The target is a lytic transglycosylase from Betaproteobacteria, possibly a single domain of the full protein.

Target sequence: MRFRLLFLALSLCVSHITNAAPHKDKACFESASQRYGIPVVLLKSISRTESGGNNAAMGRNKNGTYDIGHMQINSAWLPTLSKFGITQANLINSPCTNTHVGAWILASNFRQYGYNWRAVGAYNARSPNKAIRYARKVATNMRKEEVLVE

Starting minibinder sequence: MSDKIINNAKIQYKVESLFVELFMIELDVYSGDEDEDYIEKLEKIKKKLKKLLKKTDNKQYKKIIKNMIKSVEEALKELKKKQ

Here is the predicted structure of the unmutated complex.
């Protein structure tokens, strides 16, 4: 697995996790898009698909891992993230950190699968049938995000 | 708001619209949809992307456009290989 050190800076503003105001998340989606070369509409759609944009979302997986925050970052990433000073508390309490980590994972998928639906599907599932179902959900939500940008 | 900011918003809108269109086409191709105009649609998207690449100095959108062009070229190669 290729791993890249792309995560050096974080907003120092400490915010309580609530139903986040859209414009705070907007700046973080834009900075993540700039850093990783991923369209903002795609990052916003993944957040909508994964959690409805809920910064407090936590999901449990059958293998004992869990998914954290609005981008649903899998807990299996925590050992790797800790090497870069990113903790579980950061992922829960900083929506911006959560966005950037999600974008970093997706960028890794793009390097592995190409700049296509397979990379997006792999964010959720490795099996082709589950991956394409997820990618179609993301596609539907991208249409919703296009309308909101206008 | 400056003319540069307006231009960046216009490039963003056009690039993201093309991204959604490309993404939907690639899903339809994989699903076995027999729409025979996929090559034509992809060639049109590639032409639009190449034009947009010349119309922006925004490093973010240049990077996104270049990635999209590579994706279109890979999809076209696979579709033409099956002919």
């Amino acid at each position: 697995m290729r791993f890249r050190l792309l995560f050096l800076a974080l907003s120092l503003c400490v915010s309580h996790i609530t139903n986040a105001a859209p414009h705070k998340d907007k700046a973080c989606f834009e900075s993540a898009s700039q850093r990783y070369g991923i369209p903002v509409v795609l990052l916003k759609s993944i957040s909508r698909t994964e959690s409805g944009g809920n910064n407090a979302a936590m999901g449990r997986n059958k293998n004992g891992t869990y998914d954290i925050g609005h981008m649903q970052i899998n807990s299996a990433w925590l050992p790797t993230l800790s090497k870069f000073g990113i903790t579980q508390a950061n992922l829960i309490n900083s929506p911006c950190t959560n966005t950037h980590v999600g974008a970093w994972i997706l960028a890794s998928n793009f390097r592995q699968y190409g700049y296509n639906w397979r990379a997006v599907g792999a964010y959720n599932a490795r099996s082709p049938n589950k991956a394409i179902r997820y990618a179609r959900k993301v596609a539907t939500n991208m249409r919703k995000e296009e309308v909101l940008v206008e | 708001m400056s003319d540069k900011i307006i231009n960046n918003a216009k490039i963003q809108y056009k690039v993201e619209s093309l991204f959604v269109e490309l993404f939907m086409i690639e899903l339809d191709v994989y699903s076995g949809d027999e729409d025979e105009d996929y090559i034509e649609k992809l060639e049109k998207i590639k032409k639009k992307l190449k034009k947009l690449l010349k119309k922006t100095d925004n490093k973010q959108y240049k990077k996104i456009i270049k990635n999209m062009i590579k994706s279109v070229e890979e999809a076209l190669k696979e579709l033409k290989k099956k002919q």

All structures and effects on binding described here are computed predictions, and none comes from a laboratory measurement.

Problem: Each round alters the template, the leading design at that point, which is initially the starting minibinder. What does S31E do in the binder's first helix?

Solution: The change is computed to be favorable and enters the template. Binder Ser31 makes a hydrogen bond to target Arg136, whereas Glu31 forms a salt bridge with it and also rests against target Ile132. The charge pairing and longer reach probably outweigh the loss of a hydrogen bond between the binder's Leu27 backbone and Arg136.

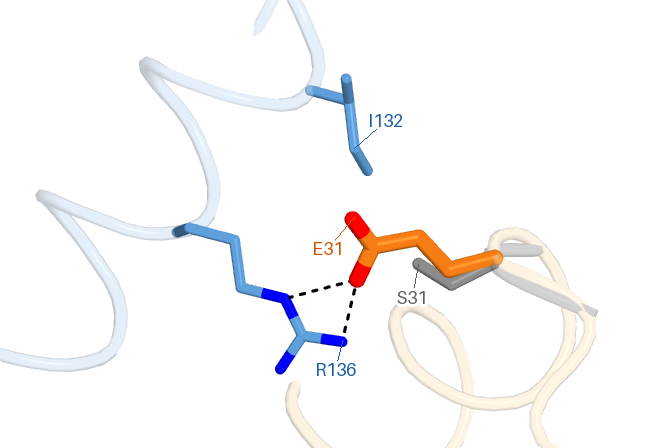
S31E beside target Ile132 and Arg136, with the old side chain in gray, the new one in orange and the target's residues in blue. These views use one predicted model apiece and draw its polar contacts as dashes; only those that persist from model to model count as bonds in the text.

Problem: How does S17Y+E26S, both in the first helix, compare with the new template?

Solution: The pair scores below the template and is dropped. Binder Ser17 hydrogen-bonds to target Glu146, which the bulkier Tyr17 only grazes. Binder Glu26 lightly touches target Asn116 and Trp117, and Ser26 keeps just the latter contact. The lost hydrogen bond may matter, but neither change is tested alone.

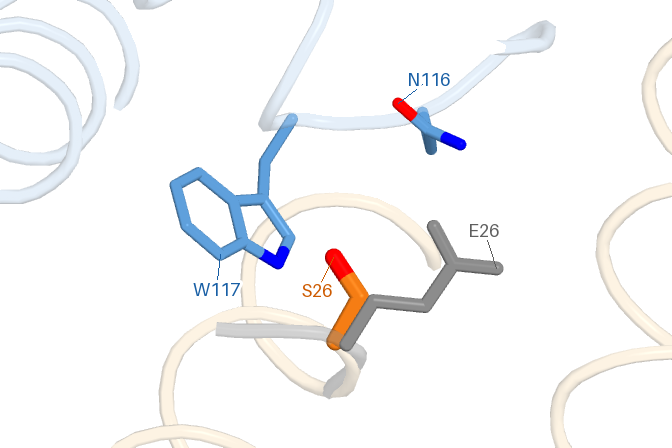
E26S with target Asn116 and Trp117.

Problem: What follows from L27R+Q60G, in the first and third helices respectively?

Solution: The predicted effect is strongly negative, so the template stands. Binder Leu27 nestles among target Trp117, Ile132, Ala135 and Arg136, while Arg27 makes only glancing contacts, and binder Asp28 loses its salt bridge to Arg136. A positive charge seems ill suited to a greasy patch bordered by arginine. Gly60 also gives up binder Gln60's hydrogen bond to target Ser33, so this round alone cannot divide the blame.

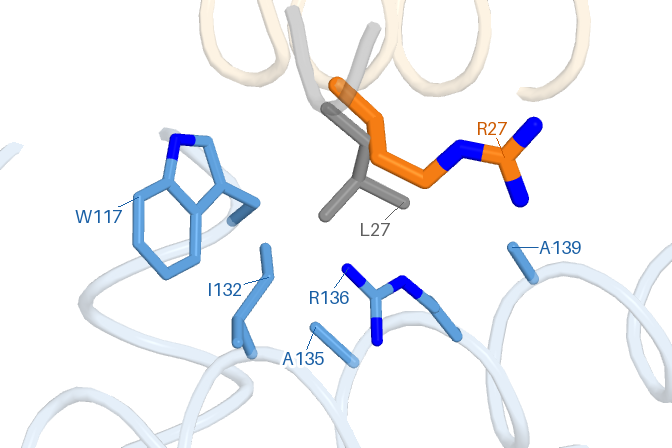
L27R with target Trp117, Ile132, Ala135, Arg136 and Ala139.

Problem: What happens when E16G removes a side chain from the first helix?

Solution: The change is disfavored by the calculation and is not kept. Binder Glu16 lies along target Pro39, Val40 and Val41 and hydrogen-bonds to the backbone of both valines. Gly16 merely brushes Val41. Losing those bonds is a likely cost, and glycine also tends to destabilize helices.

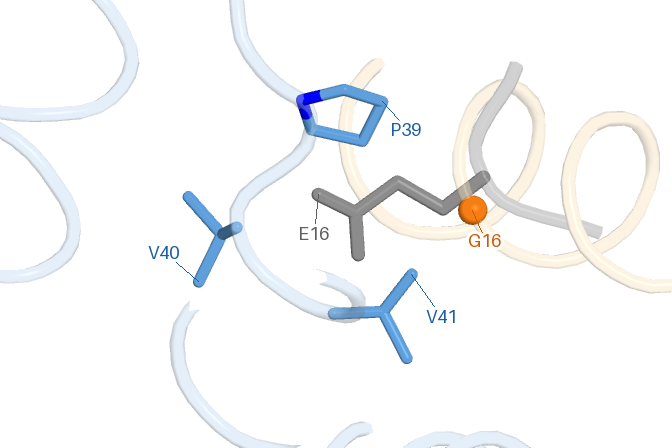
E16G with target Pro39, Val40 and Val41.

Problem: How does Q12R, also in the first helix, fare?

Solution: It is predicted to be harmless but no improvement, and Gln12 stays. The hydrogen bond from binder Gln12 to target Glu30 becomes a salt bridge, and Arg12 also leans on target Val40. However, it sits close to the positive charge of target Lys44, which may cancel the gain.

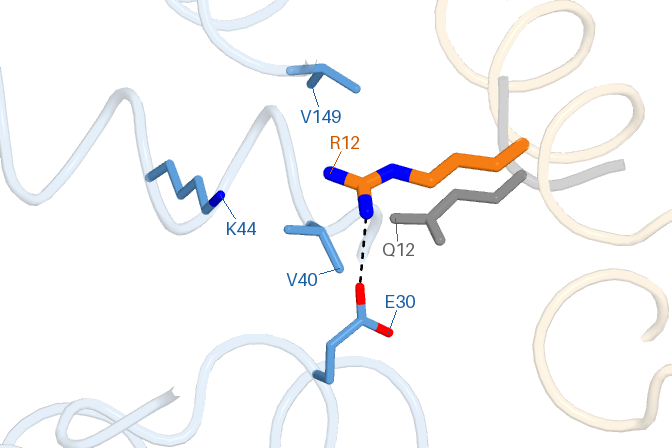
Q12R with target Glu30, Val40, Lys44 and Val149.

Problem: What is the effect of L27Q on its own?

Solution: It is computed to be highly unfavorable and is discarded. With glutamine replacing the leucine that sits against target Trp117, Ile132, Ala135 and Arg136, the binder can no longer be placed reliably on the target. The two side chains are similar in size, so the site appears to need hydrophobic character as well as bulk.

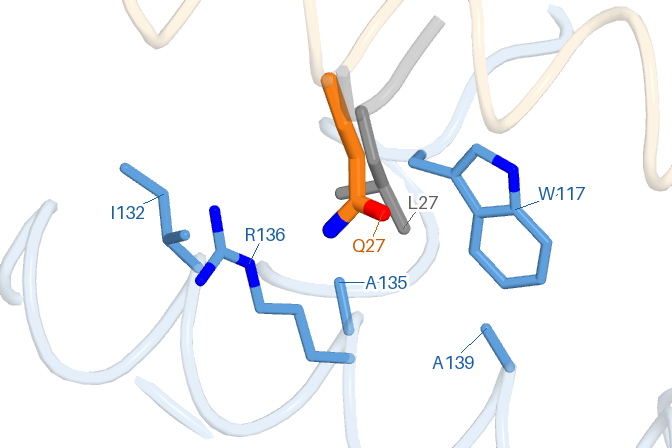
L27Q with target Trp117, Ile132, Ala135, Arg136 and Ala139.

Problem: How does E16A compare with the template?

Solution: It scores below the template, which keeps Glu16. Binder Ala16 still contacts target Val41 but cannot make glutamate's hydrogen bonds to the target backbone. Alanine suits helices well, so the shortfall of both alanine and glycine points to the missing side-chain interactions more than to helix stability.

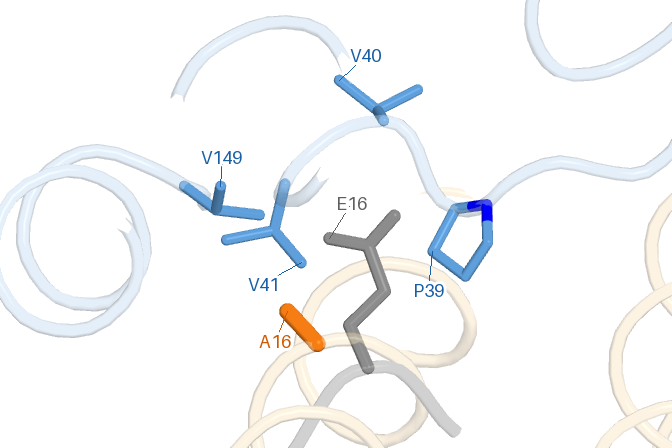
E16A with target Pro39, Val40, Val41 and Val149.

Problem: What does V20L+E31L do in the first helix?

Solution: The pair is predicted to be very harmful and is set aside. In the template, binder Val20 meets target Met142 and Arg143, and Glu31 pairs with target Arg136. The variant has no dependable binding arrangement, so its contacts cannot be read. Leucine cannot form a salt bridge at 31 and may fit poorly at 20, but these possibilities are not separated.

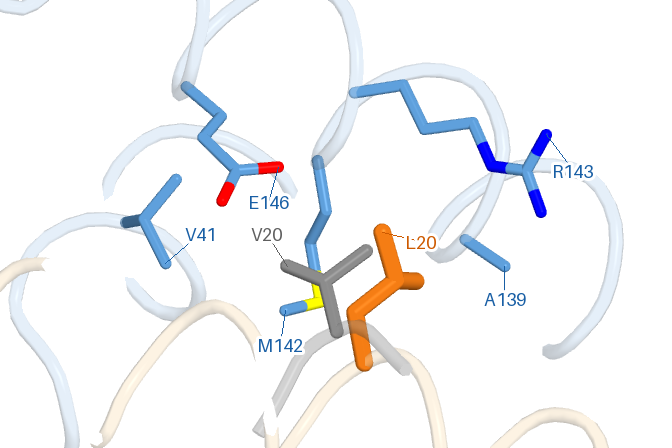
V20L with target Val41, Ala139, Met142, Arg143 and Glu146.

Problem: What is the outcome of D28T+E31D, about one helical turn apart?

Solution: The calculation strongly disfavors the pair, and the template is unchanged. Binder Asp28 and Glu31 both form salt bridges with target Arg136. Thr28 has no lasting contact with the target, while the shorter Asp31 keeps its bridge but no longer reaches target Ile132. Either loss, or both, could account for the result.

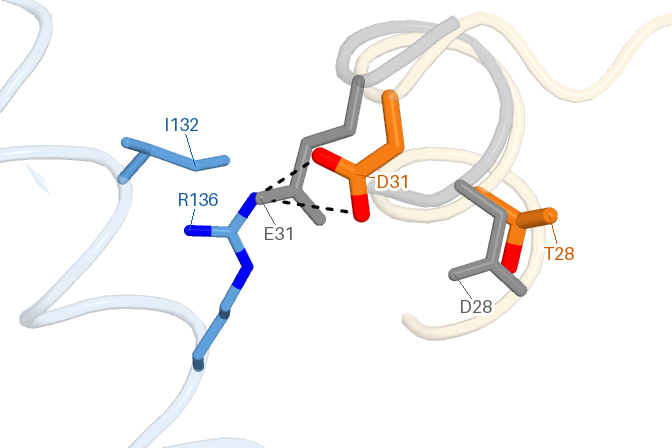
E31D and D28T with target Ile132 and Arg136.

Problem: How does E26K+I64V, spanning the first and third helices, perform?

Solution: It scores far below the template and is not retained. Binder Ile64 covers Gly37 and Pro39 in a target loop, while the smaller Val64 reaches only Gly37. Binder Lys26, like Glu26, just skims the target around Asn116 and Trp117, though with the opposite charge. These modest contact differences do not fully explain so large a drop.

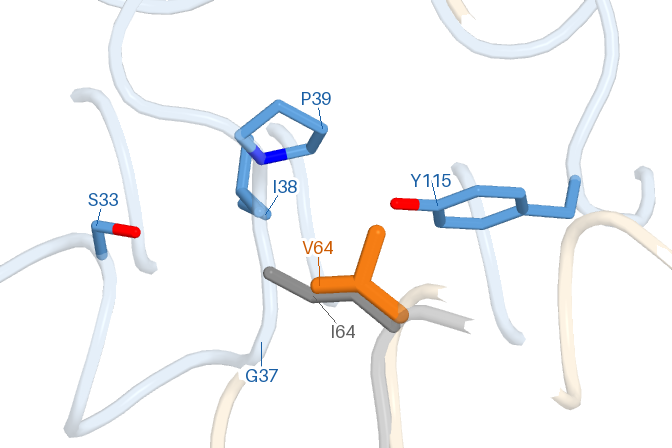
I64V with target Ser33, Gly37, Ile38, Pro39 and Tyr115.

Problem: What comes of E16T+Q60M?

Solution: The predicted effect is sharply negative, and neither change is kept. Binder Thr16 contacts target Val41 and Glu146 but lacks Glu16's hydrogen bonds to the target backbone. Binder Met60 stays against target Ser33 and Gln34 without bonding to Ser33. The loss at 16 echoes the glycine and alanine rounds, although methionine may contribute.

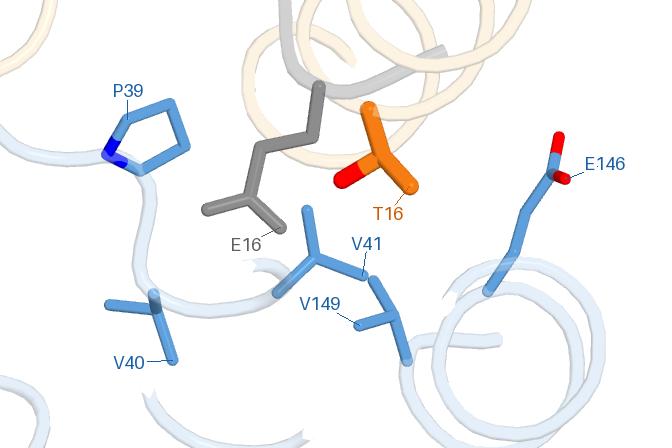
E16T with target Pro39, Val40, Val41, Glu146 and Val149.

Problem: How does the calculation judge E26I+Y30F in the first helix?

Solution: The pair is computed to be very unfavorable, leaving the template as it is. Binder Phe30 contacts target Trp117 and Ile132 just as Tyr30 does, and Ile26 only grazes Trp117. Farther away, binder Gln60 loses its hydrogen bond to target Ser33. Both changes remove polar groups, but the contacts offer no clear reason for the size of the decline.

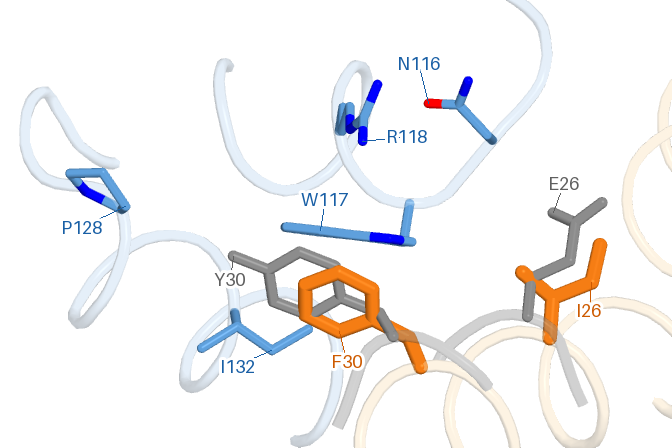
Y30F and E26I with target Asn116, Trp117, Arg118, Pro128 and Ile132.

Problem: What results from L27S+E31R?

Solution: The combination is predicted to be severely harmful and is abandoned. No trustworthy placement of the binder emerges. Serine removes the hydrophobic bulk that binder Leu27 sets against target Trp117 and Ile132, while arginine replaces the acidic partner of target Arg136 with a like charge. Each is a plausible cause.

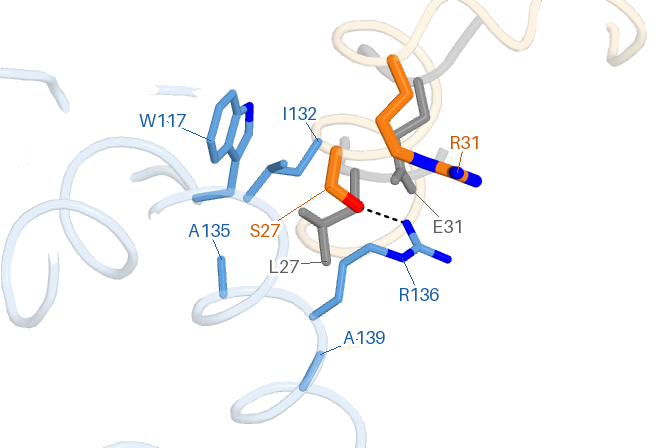
L27S+E31R with target Trp117, Ile132, Ala135, Arg136 and Ala139.

Problem: Where does Q12M+Q60T stand relative to the template?

Solution: It scores about level with the template, which remains in place. Binder Met12 loses the hydrogen bond to target Glu30 and finds no stable contact instead. Binder Thr60 touches target Gln34 but gives up the bond to Ser33. Both hydrogen bonds therefore seem dispensable, perhaps because water can readily replace them.

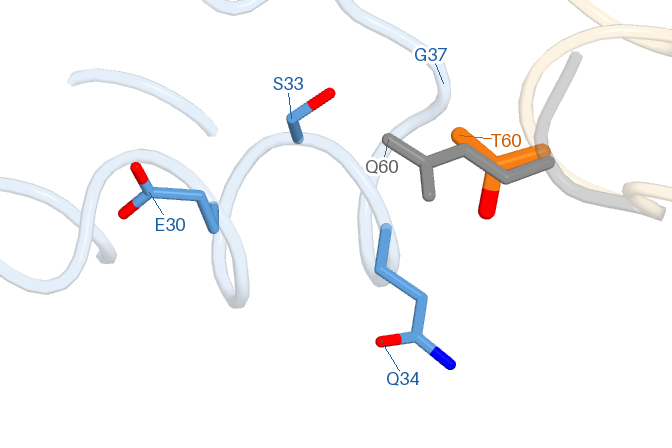
Q60T with target Glu30, Ser33, Gln34 and Gly37.

Problem: What does V20I+S71N do, in the first and third helices?

Solution: The pair is favored by the calculation, and both changes join S31E in the template. Binder Ile20 keeps valine's contacts with target Met142 and Arg143 and extends to Val41 and Glu146, although binder Glu16 loses some contact with target Pro39 and Val40. Binder Asn71, like Ser71, lies against target Tyr115 and hydrogen-bonds to its backbone. Fuller packing at 20 is a plausible explanation, but no round isolates it.

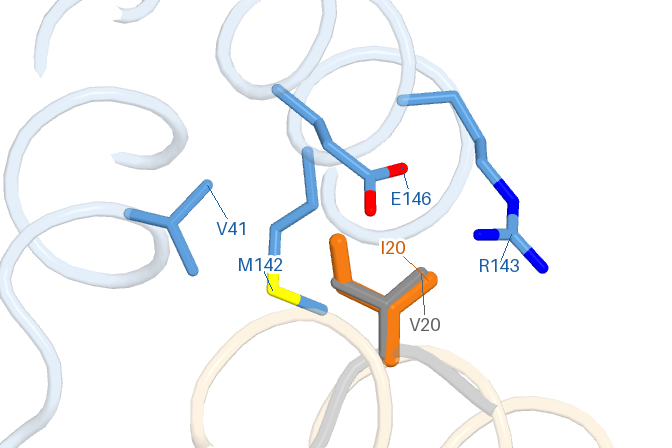
V20I with target Val41, Met142, Arg143 and Glu146.

Problem: How does Y30M fare on this updated template?

Solution: Its predicted effect is negative, so Tyr30 stays. The binder's tyrosine spans target Trp117 and Ile132, whereas Met30 contacts only Trp117. A broad ring probably covers this surface better than a flexible chain, though the earlier round containing phenylalanine leaves open whether a ring alone is enough.

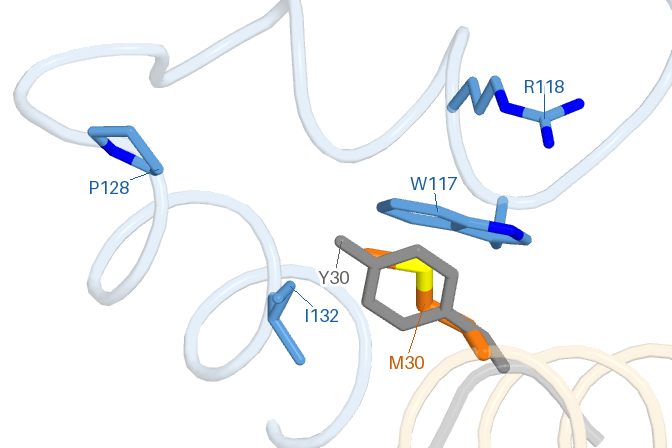
Y30M with target Trp117, Arg118, Pro128 and Ile132.

Problem: What is the effect of Q60G by itself?

Solution: The change is computed to be neutral and is not adopted. Binder Gly60 loses the hydrogen bond to target Ser33 and retains only a faint touch on Gln34, at no evident cost. Although the template now differs, this suggests that L27R was the main problem in L27R+Q60G.

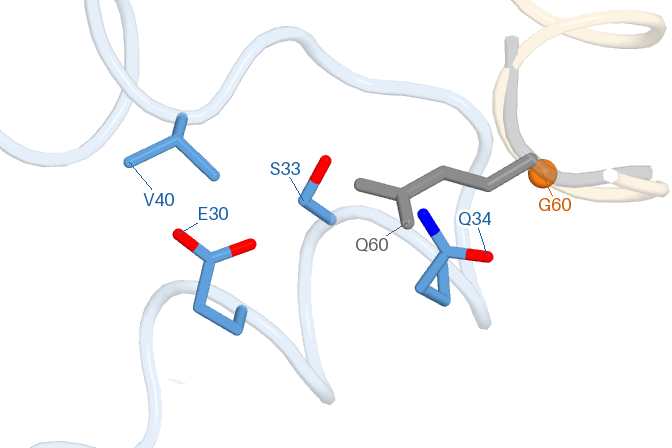
Q60G with target Glu30, Ser33, Gln34 and Val40.

Problem: How does E16N+Q60G compare with the template?

Solution: The pair is predicted to be harmless, without any gain, and the template stands. Binder Asn16 keeps the contact and backbone hydrogen bond with target Val41, though not the bond to Val40, and Gly60 again only brushes target Gln34. Glycine, alanine and threonine at 16 all lacked such a bond, so reaching the target backbone may matter more than carrying a charge.

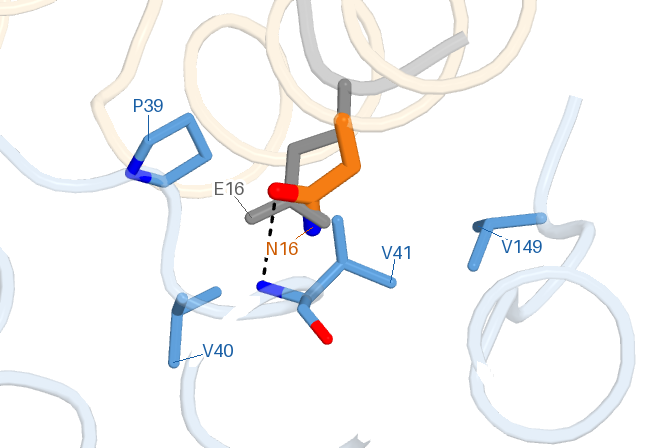
E16N with target Pro39, Val40, Val41 and Val149.

The best design overall carries S31E+V20I+S71N. It scores above the starting minibinder, and its interface is predicted with confidence.

Final sequence: MSDKIINNAKIQYKVESLFIELFMIELDVYEGDEDEDYIEKLEKIKKKLKKLLKKTDNKQYKKIIKNMIKNVEEALKELKKKQ

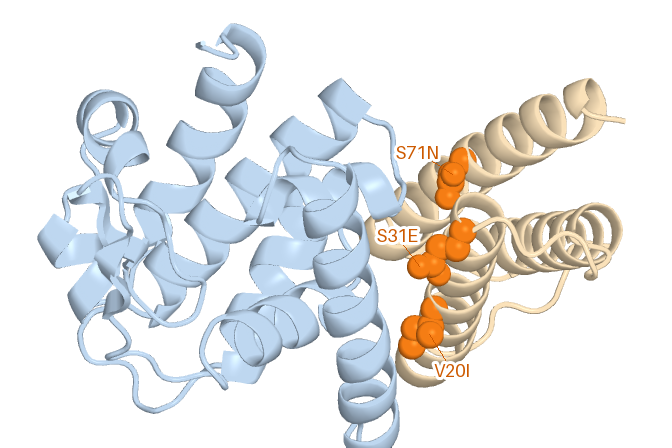
The whole final complex, with the target in pale blue, the binder in pale orange and the side chains that differ from the start as orange spheres.

For this target, the predictions favor a hydrophobic stripe along the binder's first helix. Leu27, against target Trp117, Ile132 and Ala135, has the clearest support, since every polar or charged replacement appears in a much poorer design. Tyr30 is preferred beside it, and Ile20 fits near target Met142 and Arg143. Binder Phe19 and Phe23 also make broad contacts, the first with target Pro39, Leu42, Tyr115 and Met142 and the second around Trp117, Val120 and Ala139, but neither is varied.

Around that stripe, the predictions favor acidic residues facing target Arg136, namely Asp28 and the longer Glu31. Binder position 16 appears to need a side chain that can hydrogen-bond to the backbone of target Val41, as glutamate and asparagine do. In the third helix, the best design sets Ile64 against the target loop from Gly37 to Pro39, and Asn67, Met68 and Asn71 against target Tyr115. Binder positions 12 and 60 look tolerant and offer no computed gain.

The predictions argue against polar groups at binder position 27, glycine or alanine at 16, and methionine at 30. More tentatively, because the evidence comes from paired changes, they discourage positive charge near target Arg136, removing either of its acidic partners, replacing binder Glu26 or shortening Ile64.